# Substitutions in a nanobody against ribosomal protein L23

The target is 50S ribosomal protein L23 from *Buchnera aphidicola*; the sequence shown may be one domain of it.

Target sequence: MINQDYLFDILLAPKVSEKSSFCLKESNTIIFKVKRDTNKLIIKHAIQNLLKVEVLSINTLLVKGKKKIKNHKVIKKNNWKKAYITLKKGHNLDSISNIDSV

Starting nanobody sequence: QVQLQESGGGLVQAGGSLRLSCAASGTISILDYIGWYRQAPGKQREWVAGILASGVTRYADFVKGRFTISRDNAKNTVFLQMNSLKPEDTAVYYCNRSLLFRDYGDGPWGKGTQVTVSS

Structure prediction before any mutation:
Amino acid sequence: MINQDYLFDILLAPKVSEKSSFCLKESNTIIFKVKRDTNKLIIKHAIQNLLKVEVLSINTLLVKGKKKIKNHKVIKKNNWKKAYITLKKGHNLDSISNIDSV
Amino acid sequence: QVQLQESGGGLVQAGGSLRLSCAASGTISILDYIGWYRQAPGKQREWVAGILASGVTRYADFVKGRFTISRDNAKNTVFLQMNSLKPEDTAVYYCNRSLLFRDYGDGPWGKGTQVTVSS
Repeated sequence: MINQDYLFDILLAPKVSEKSSFCLKESNTIIFKVKRDTNKLIIKHAIQNLLKVEVLSINTLLVKGKKKIKNHKVIKKNNWKKAYITLKKGHNLDSISNIDSV
Repeated sequence: QVQLQESGGGLVQAGGSLRLSCAASGTISILDYIGWYRQAPGKQREWVAGILASGVTRYADFVKGRFTISRDNAKNTVFLQMNSLKPEDTAVYYCNRSLLFRDYGDGPWGKGTQVTVSS
């Protein structure tokens, strides 16, 4: 049994931007910031179990953390992983919001 | 665009129970996460519990089974059932939305609902 808290820890943040909105509308793809040490299979399990949807594909890339100079010290932010998660068409992304309409 | 309104607060003796309501209007996506938060005077707002549109729930450690979050999709309402209340639960309780973030809300904060637990 997969620990539900672990699955929440995998999905760090959704990316909300004009690009992420376009990806959702045009290709049924959501974008997440995920733990660096995770993989596509774990991300798939997290999305399917937490959102109750079917995942068609996942693409990931590693994003290098920024370096910042403050008070003569270099501060490097941690690297993070970006996930593009394509959902099966036919999932109603607004389905829960429409309960009062149906 | 989701508008949220809190209600159900009040004065209760320690050991008692209250049920808070968070009425939602507007469209809720599968990424929406409705959370309950609380803020005592002079303290930072802290996350209490949350529920995804899918029905999956999470709780802060201090809840320890005393609170239950639930939702009624037909009424578009999220509830927080609070049992075994303690004086340290005294706070203004807020509901707020985020996109699958367990620890913060990213919509505007409402006025909240006051919960006061007397000893």

Every structure and every verdict on binding below was computed; none was measured in an experiment. Residues are numbered sequentially along each chain.

## 1. Ala53Leu

Trial 1 made the substitution Ala53Leu in CDR2 of the starting nanobody, the first incumbent. It is predicted to be neutral, so the incumbent stayed as it was. Ala53 had no lasting contact with the target, and Leu53 did little more than graze the target's Asn92. The likely reason is a mismatch in polarity: a larger greasy side chain gains little from meeting a polar asparagine. Adding bulk at a loop position is useful only if the target offers a suitable surface for it.

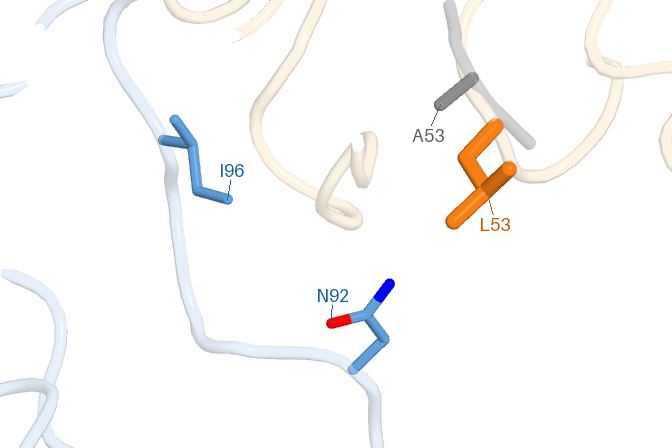
Close-up of Ala53Leu near target residues Asn92 and Ile96, with the old side chain in gray, the new one in orange and the target's residues in blue. Only one of the repeated predictions is pictured each time, with dashes for its possible hydrogen bonds; a bond that most other predictions lack is treated as absent in the text.

## 2. Ile28Leu

Trial 2 substituted Ile28, in CDR1, with leucine. The variant scored level with the incumbent, which was kept. Ile28 had made only a glancing contact with the target's Asp94, and Leu28 made no lasting contact at all. Isoleucine and leucine are equally large and similarly hydrophobic, differing only in where the chain branches. With so little contact to begin with, exchanging one for the other probably had almost nothing to disturb.

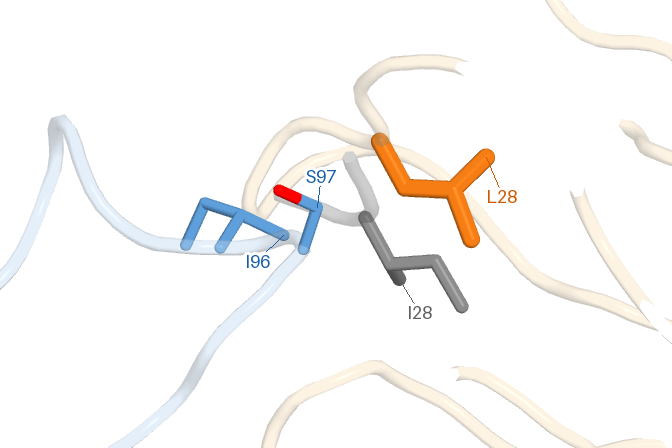
Close-up of Ile28Leu, with target residues Ile96 and Ser97 drawn.

## 3. Leu52Trp

In trial 3, Leu52 in CDR2 became tryptophan. The substitution is predicted to be strongly deleterious, and the incumbent was retained. Leu52 had been packed against Phe8 and Leu50 of the target, a hydrophobic pairing on both sides. For the tryptophan variant, the modelling did not settle on a dependable placement, so no new contacts can be read. Tryptophan is also hydrophobic, so loss of greasy character is an unlikely explanation. Its much greater size is a more plausible one: the space that held leucine may not have admitted a large double ring.

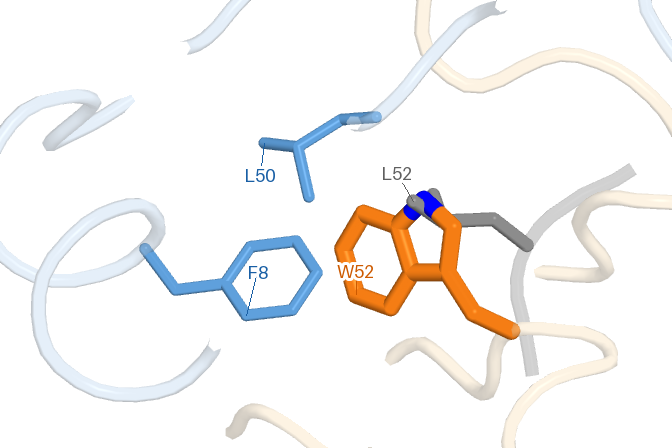
Close-up of Leu52Trp beside target residues Phe8 and Leu50.

## 4. Phe101Ile

Trial 4 changed Phe101, in CDR3, to isoleucine. This variant scored about the same as the incumbent, and the incumbent did not change. Phe101 had lain against Leu12, Ala13 and Pro14 of the target, whereas Ile101 held no steady contact. Other binder residues picked up new ones: Ser29 met the target's Ser95, Leu99 met its Ile99, and Arg58 formed a salt bridge with its Asp9. These gains may have offset the loss of the aromatic side chain's contacts, which would account for a neutral result despite a visibly altered interface.

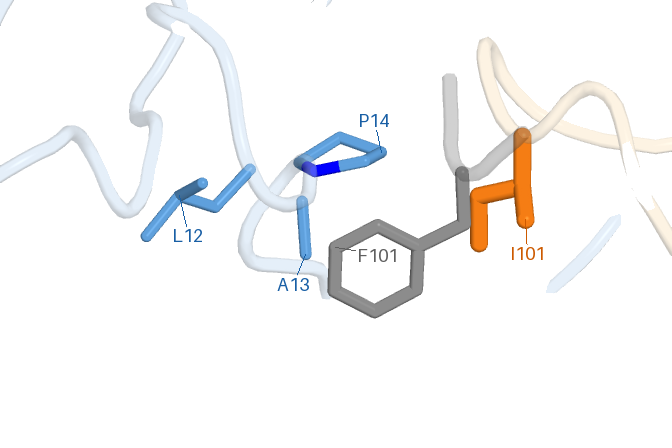
Close-up of Phe101Ile, with target residues Leu12, Ala13 and Pro14 drawn.

## 5. Ser54Val

Trial 5 put valine in place of Ser54 in CDR2. The change is predicted to impair binding severely, so the incumbent remained. The side chain of Ser54 had hydrogen-bonded to the backbone of the target's Leu50 while the residue also packed against Leu51 and Lys52. Valine is close to serine in size but has no polar group, so it cannot make that hydrogen bond. This is the probable source of the trouble, although the variant had no reliable modelled pose from which to confirm it.

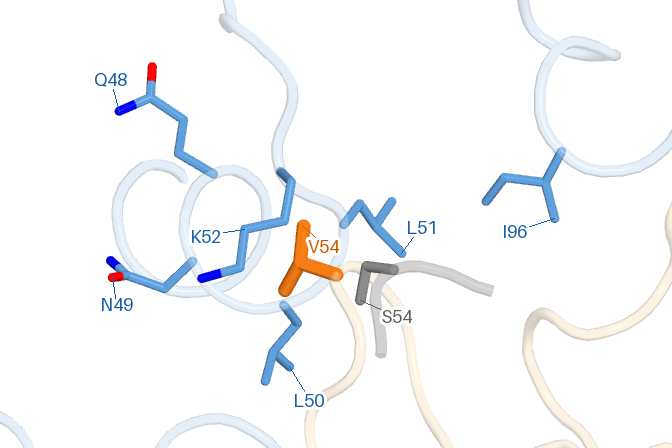
Close-up of Ser54Val, laid onto the earlier design's pose, with target residues from Gln48 to Lys52 and Ile96 drawn.

## 6. Ser54Asp

Trial 6 returned to the same serine and replaced it with aspartate. This variant scored far below the incumbent, which again stood. The contacts at stake were the same: the side-chain hydrogen bond to the backbone of target Leu50, and the packing on Leu51 and Lys52. Aspartate, unlike valine, is polar, yet its variant also lacked a trustworthy pose. Polarity alone was therefore not enough. Taken together, the two trials suggest that the site suits a side chain that is small, polar and uncharged, as serine is.

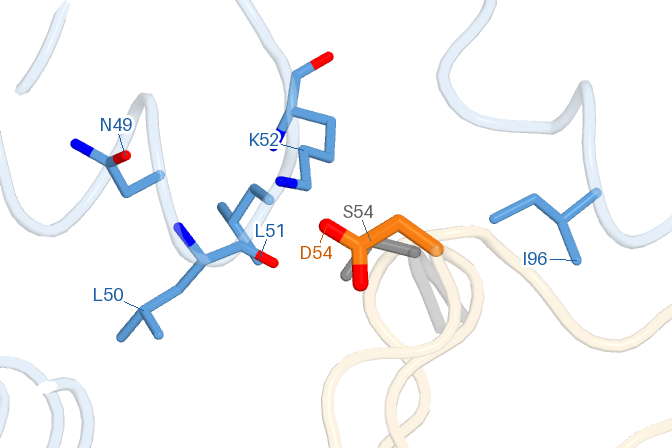
Close-up of Ser54Asp, laid onto the earlier design's pose, with target residues from Asn49 to Lys52 and Ile96 drawn.

## 7. Ser29Asp

Trial 7 converted Ser29, in CDR1, to aspartate. The substitution is predicted to be beneficial, and the variant became the new incumbent. Ser29 had no steady contact with the target. Asp29 packed against Asn92 and Leu93, and its side chain hydrogen-bonded to the backbone of Asp94 and Ser95 and to the side chain of Ser95.

The modelled pose shifted as well. Ile30 now packed on the target's His91, and the backbones of Ile28 and Ile30 both hydrogen-bonded to Asn92. A plausible reading is that the longer, charged side chain found polar partners that serine had not reached. Although Asp94 is itself acidic, the bond there was to its backbone, not to its negatively charged side chain.

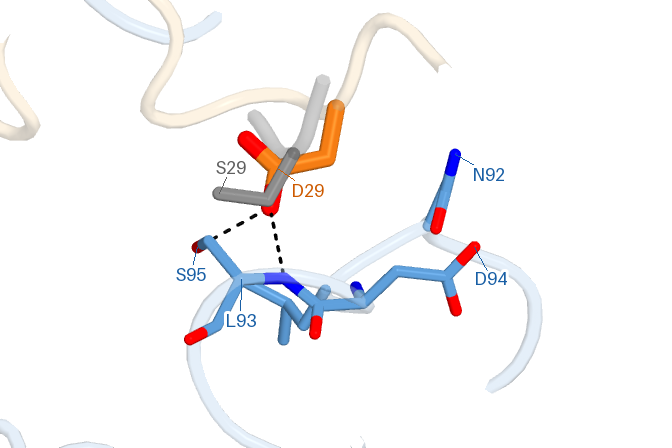
Close-up of Ser29Asp with target residues Asn92, Leu93, Asp94 and Ser95.

## 8. Arg102Tyr

Trial 8, the first made on the Asp29 design, exchanged Arg102 in CDR3 for tyrosine. It is expected to reduce affinity greatly, and the Asp29 design stayed in place. In this incumbent Arg102 only brushed against the target's Ala13, so there was little direct contact to lose. The tyrosine variant had no dependable pose. The substitution removes a positive charge and adds an aromatic ring, and either could matter, but the contacts do not explain so large a drop.

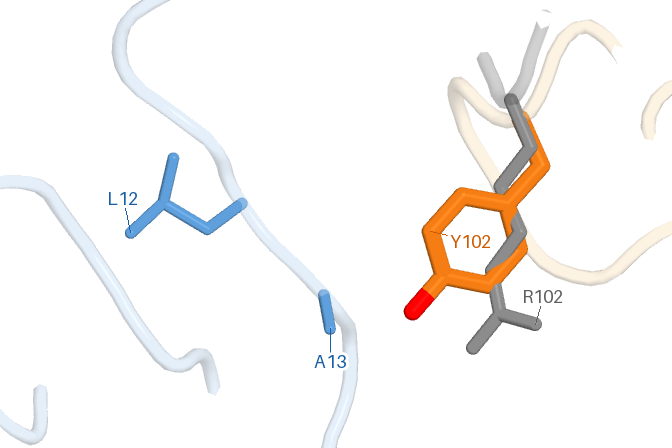
Close-up of Arg102Tyr near target residues Leu12 and Ala13.

## 9. Arg58His

In trial 9, histidine took the place of Arg58 in CDR2. The variant scored far below the incumbent, which was kept. Arg58 had formed salt bridges with two acidic target residues, Asp5 and Asp9, and had also packed on Phe8. Histidine is shorter and, near neutral pH, mostly uncharged, so it is a poor substitute for arginine between two aspartates. That is the likely reason for the predicted loss, though without a firm pose for the variant the fate of each contact is unknown.

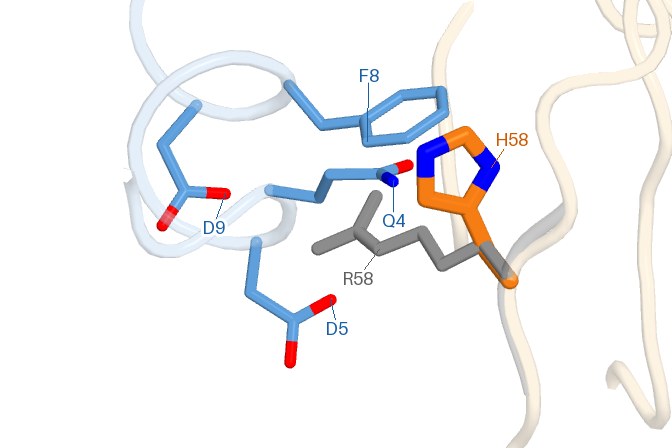
Close-up of Arg58His, laid onto the earlier design's pose, with target residues Gln4, Asp5, Phe8 and Asp9 drawn.

## 10. Asp29Glu

Trial 10 lengthened Asp29, the residue introduced in trial 7, to glutamate. The change is predicted to be strongly deleterious, and aspartate was retained. Glu29 lost the packing on the target's Asn92 and Leu93 and the hydrogen bonds at Asp94 and Ser95, keeping only a faint touch on Ser97. The pose moved again, and the neighboring contacts of Ile28 and Ile30 with Asn92 and His91 disappeared. Both side chains carry the same negative charge, so the extra length of glutamate is the likely cause. Here charge helps only at the right reach.

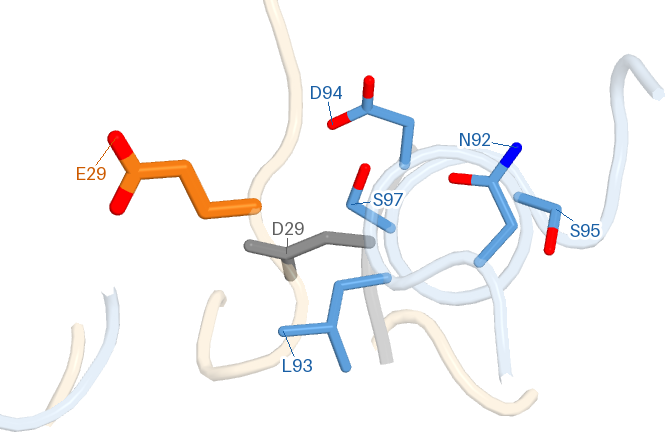
Close-up of Asp29Glu, with target residues Asn92 to Ser95 and Ser97 drawn.

## 11. Phe101Val

Trial 11 replaced Phe101 with valine. This variant scored below the incumbent, which held its place. In the Asp29 design, Phe101 packed against Phe8, Leu11, Leu50 and Leu51 of the target, a broader hydrophobic set than it had met in the starting pose. Val101 merely skimmed Leu12. Valine is hydrophobic but much smaller and not aromatic, so it probably covered too little of that surface. The neutral result for isoleucine in trial 4 came when phenylalanine was making different contacts, so it does not show that isoleucine would be tolerated here.

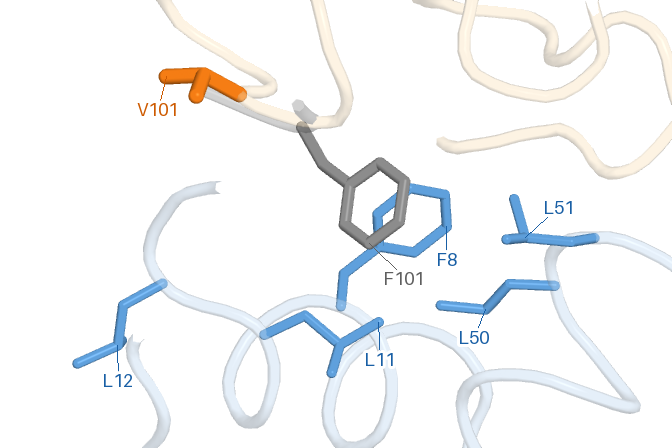
Close-up of Phe101Val with target residues Phe8, Leu11, Leu12, Leu50 and Leu51.

## 12. Leu52Met

Trial 12 changed Leu52 to methionine. It is predicted to impair binding, and the incumbent was unchanged. Leu52 now packed on the target's Phe8, Leu50 and Leu51; Met52 kept the first two and lost Leu51. Losses extended into CDR3, where Leu100 gave up Ala13 and Phe101 gave up Phe8 and Leu51. Methionine is hydrophobic but longer and more flexible than leucine, which may have made it a looser fit. The contacts cannot show whether that caused the changes in CDR3.

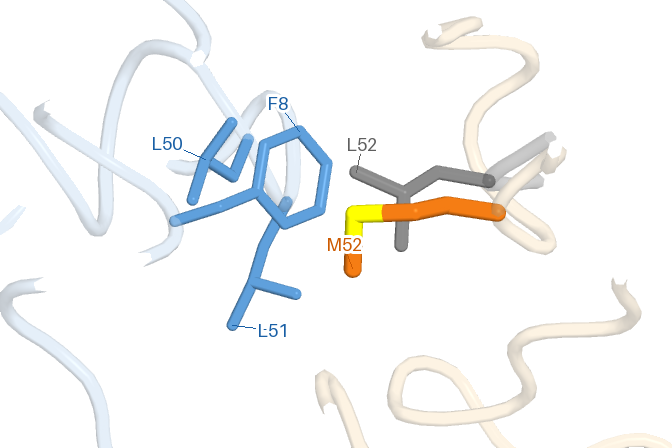
Close-up of Leu52Met beside target residues Phe8, Leu50 and Leu51.

## 13. Thr57Ala

Trial 13 trimmed Thr57, in CDR2, to alanine. The substitution is predicted to be neutral, and the incumbent carried on. Threonine and alanine alike made only light contact with the target's Gln4 and Phe8. Elsewhere, Arg102 gained packing on Leu12, with no clear effect on the score. Since the threonine side chain was contributing so little, removing its hydroxyl and methyl groups probably cost little.

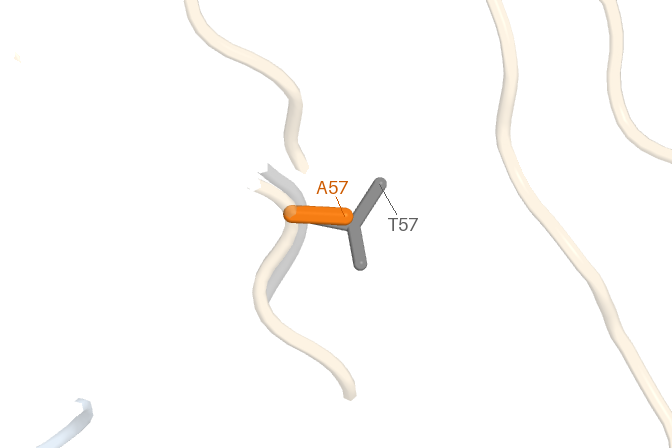
Close-up of Thr57Ala, with no target residue near enough to be drawn.

## 14. Leu52Trp

Trial 14 repeated the Leu52Trp substitution of trial 3, this time on the Asp29 design. Once more the variant scored far below the incumbent, which was kept. Leucine packed on Phe8, Leu50 and Leu51 of the target, while the tryptophan variant again lacked a convincing pose. The shifted interface had not made the site any more accommodating in the predictions. Excess size remains the likeliest explanation, as tryptophan keeps the hydrophobic character but not the compact shape.

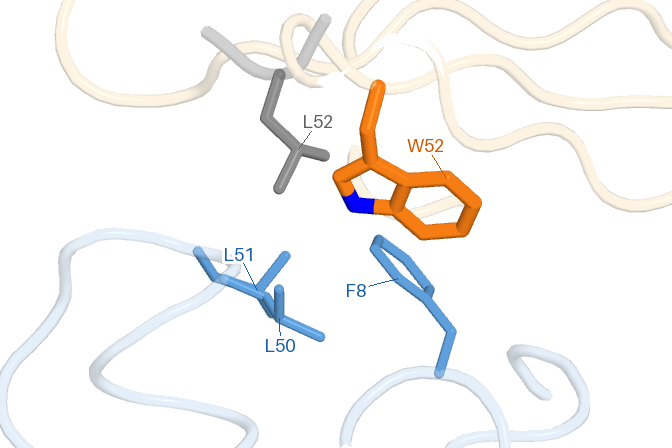
Close-up of Leu52Trp on the Asp29 design, with target residues Phe8, Leu50 and Leu51 drawn.

## 15. Leu52Gly

Trial 15 took the same leucine to glycine. This is expected to reduce affinity sharply, and leucine stayed. Glycine has no side chain with which to fill the space against the target's Phe8, Leu50 and Leu51, and the variant's placement was not dependable. Losing that hydrophobic group is the probable reason for the poor score. Across the variants at this position, neither removing the side chain nor enlarging it was favored.

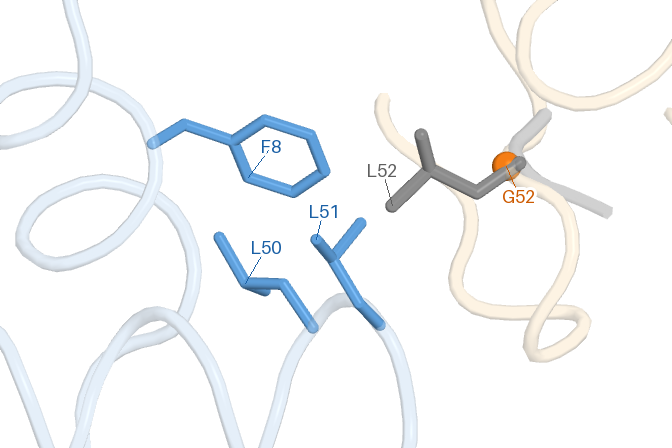
Close-up of Leu52Gly, laid onto the earlier design's pose, with target residues Phe8, Leu50 and Leu51 drawn.

## 16. Leu100Phe

Trial 16 substituted Leu100, in CDR3, with phenylalanine. The variant scored above the incumbent and replaced it. Leu100 had packed on Leu11, Ala13, Pro14 and Phe32 of the target. Phe100 gave up Ala13 but kept the other three and added Leu50 and Leu51. The neighboring Phe101 lost its contact with Leu51, so part of the change was a handover between adjacent residues. The larger aromatic side chain probably improved the predicted binding by covering more of this hydrophobic surface.

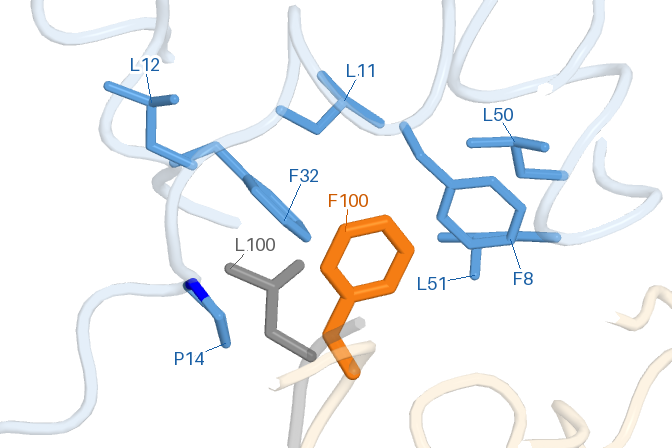
Close-up of Leu100Phe among target residues that include Leu11, Pro14, Phe32, Leu50 and Leu51.

## 17. Tyr33Glu

Trial 17 replaced Tyr33, in CDR1, with glutamate. It is predicted to be strongly deleterious, so the design carrying Asp29 and Phe100 remained the incumbent. Neither Tyr33 nor Glu33 made steady contact with the target. The differences lay elsewhere: Leu99 gained packing on Val16, but the backbone hydrogen bond from Ile28 to Asn92 was lost, as were the salt bridges from Arg58 to Asp5 and Asp9. Glutamate swaps an aromatic ring for a negative charge, but the contacts do not reveal how that led to the distant losses.

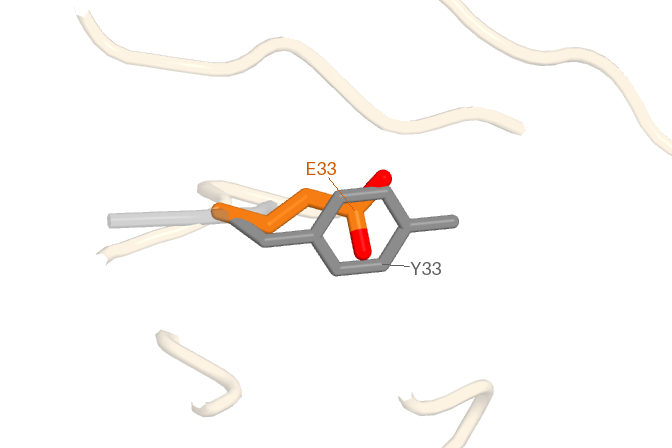
Close-up of Tyr33Glu, with no target residue near enough to be drawn.

## The best design

The best design overall was the one from trial 16, which differs from the starting nanobody by Ser29Asp/Leu100Phe. It scored far above the start, though its predicted interface is held with only moderate confidence.

Final nanobody sequence: QVQLQESGGGLVQAGGSLRLSCAASGTIDILDYIGWYRQAPGKQREWVAGILASGVTRYADFVKGRFTISRDNAKNTVFLQMNSLKPEDTAVYYCNRSLFFRDYGDGPWGKGTQVTVSS

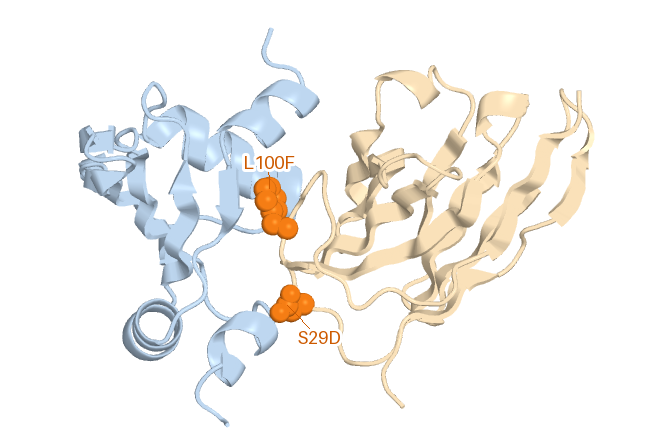
The whole final complex, with the target in pale blue, the binder in pale orange and the side chains that differ from the start, Asp29 and Phe100, as orange spheres.

## What this target wants from a binder

The predictions favor a hydrophobic center with polar contacts around it. On the target, the center is formed by Phe8, Leu11, Pro14, Phe32, Leu50 and Leu51. Leucine is favored at binder position 52, where glycine, methionine and tryptophan all scored lower. Phenylalanine is favored over leucine at position 100. At position 101 phenylalanine is the safer choice: valine scored lower, and isoleucine was neutral only in the earlier pose.

Among the polar contacts, position 58 calls for arginine facing the target's Asp5 and Asp9. Position 54 calls for a small, uncharged polar side chain, and serine filled that role beside Leu50. Position 29 favors aspartate near Asn92 to Ser95; the longer glutamate lost those contacts.

The predictions also advise against Arg102Tyr and Tyr33Glu, for reasons the contacts leave open. The changes tried at positions 28, 53 and 57 made little difference, although those at 28 and 53 were tested only on the starting design. Ile30, Leu31 and Val56 also pack on the target in the final model, but no substitution tested them.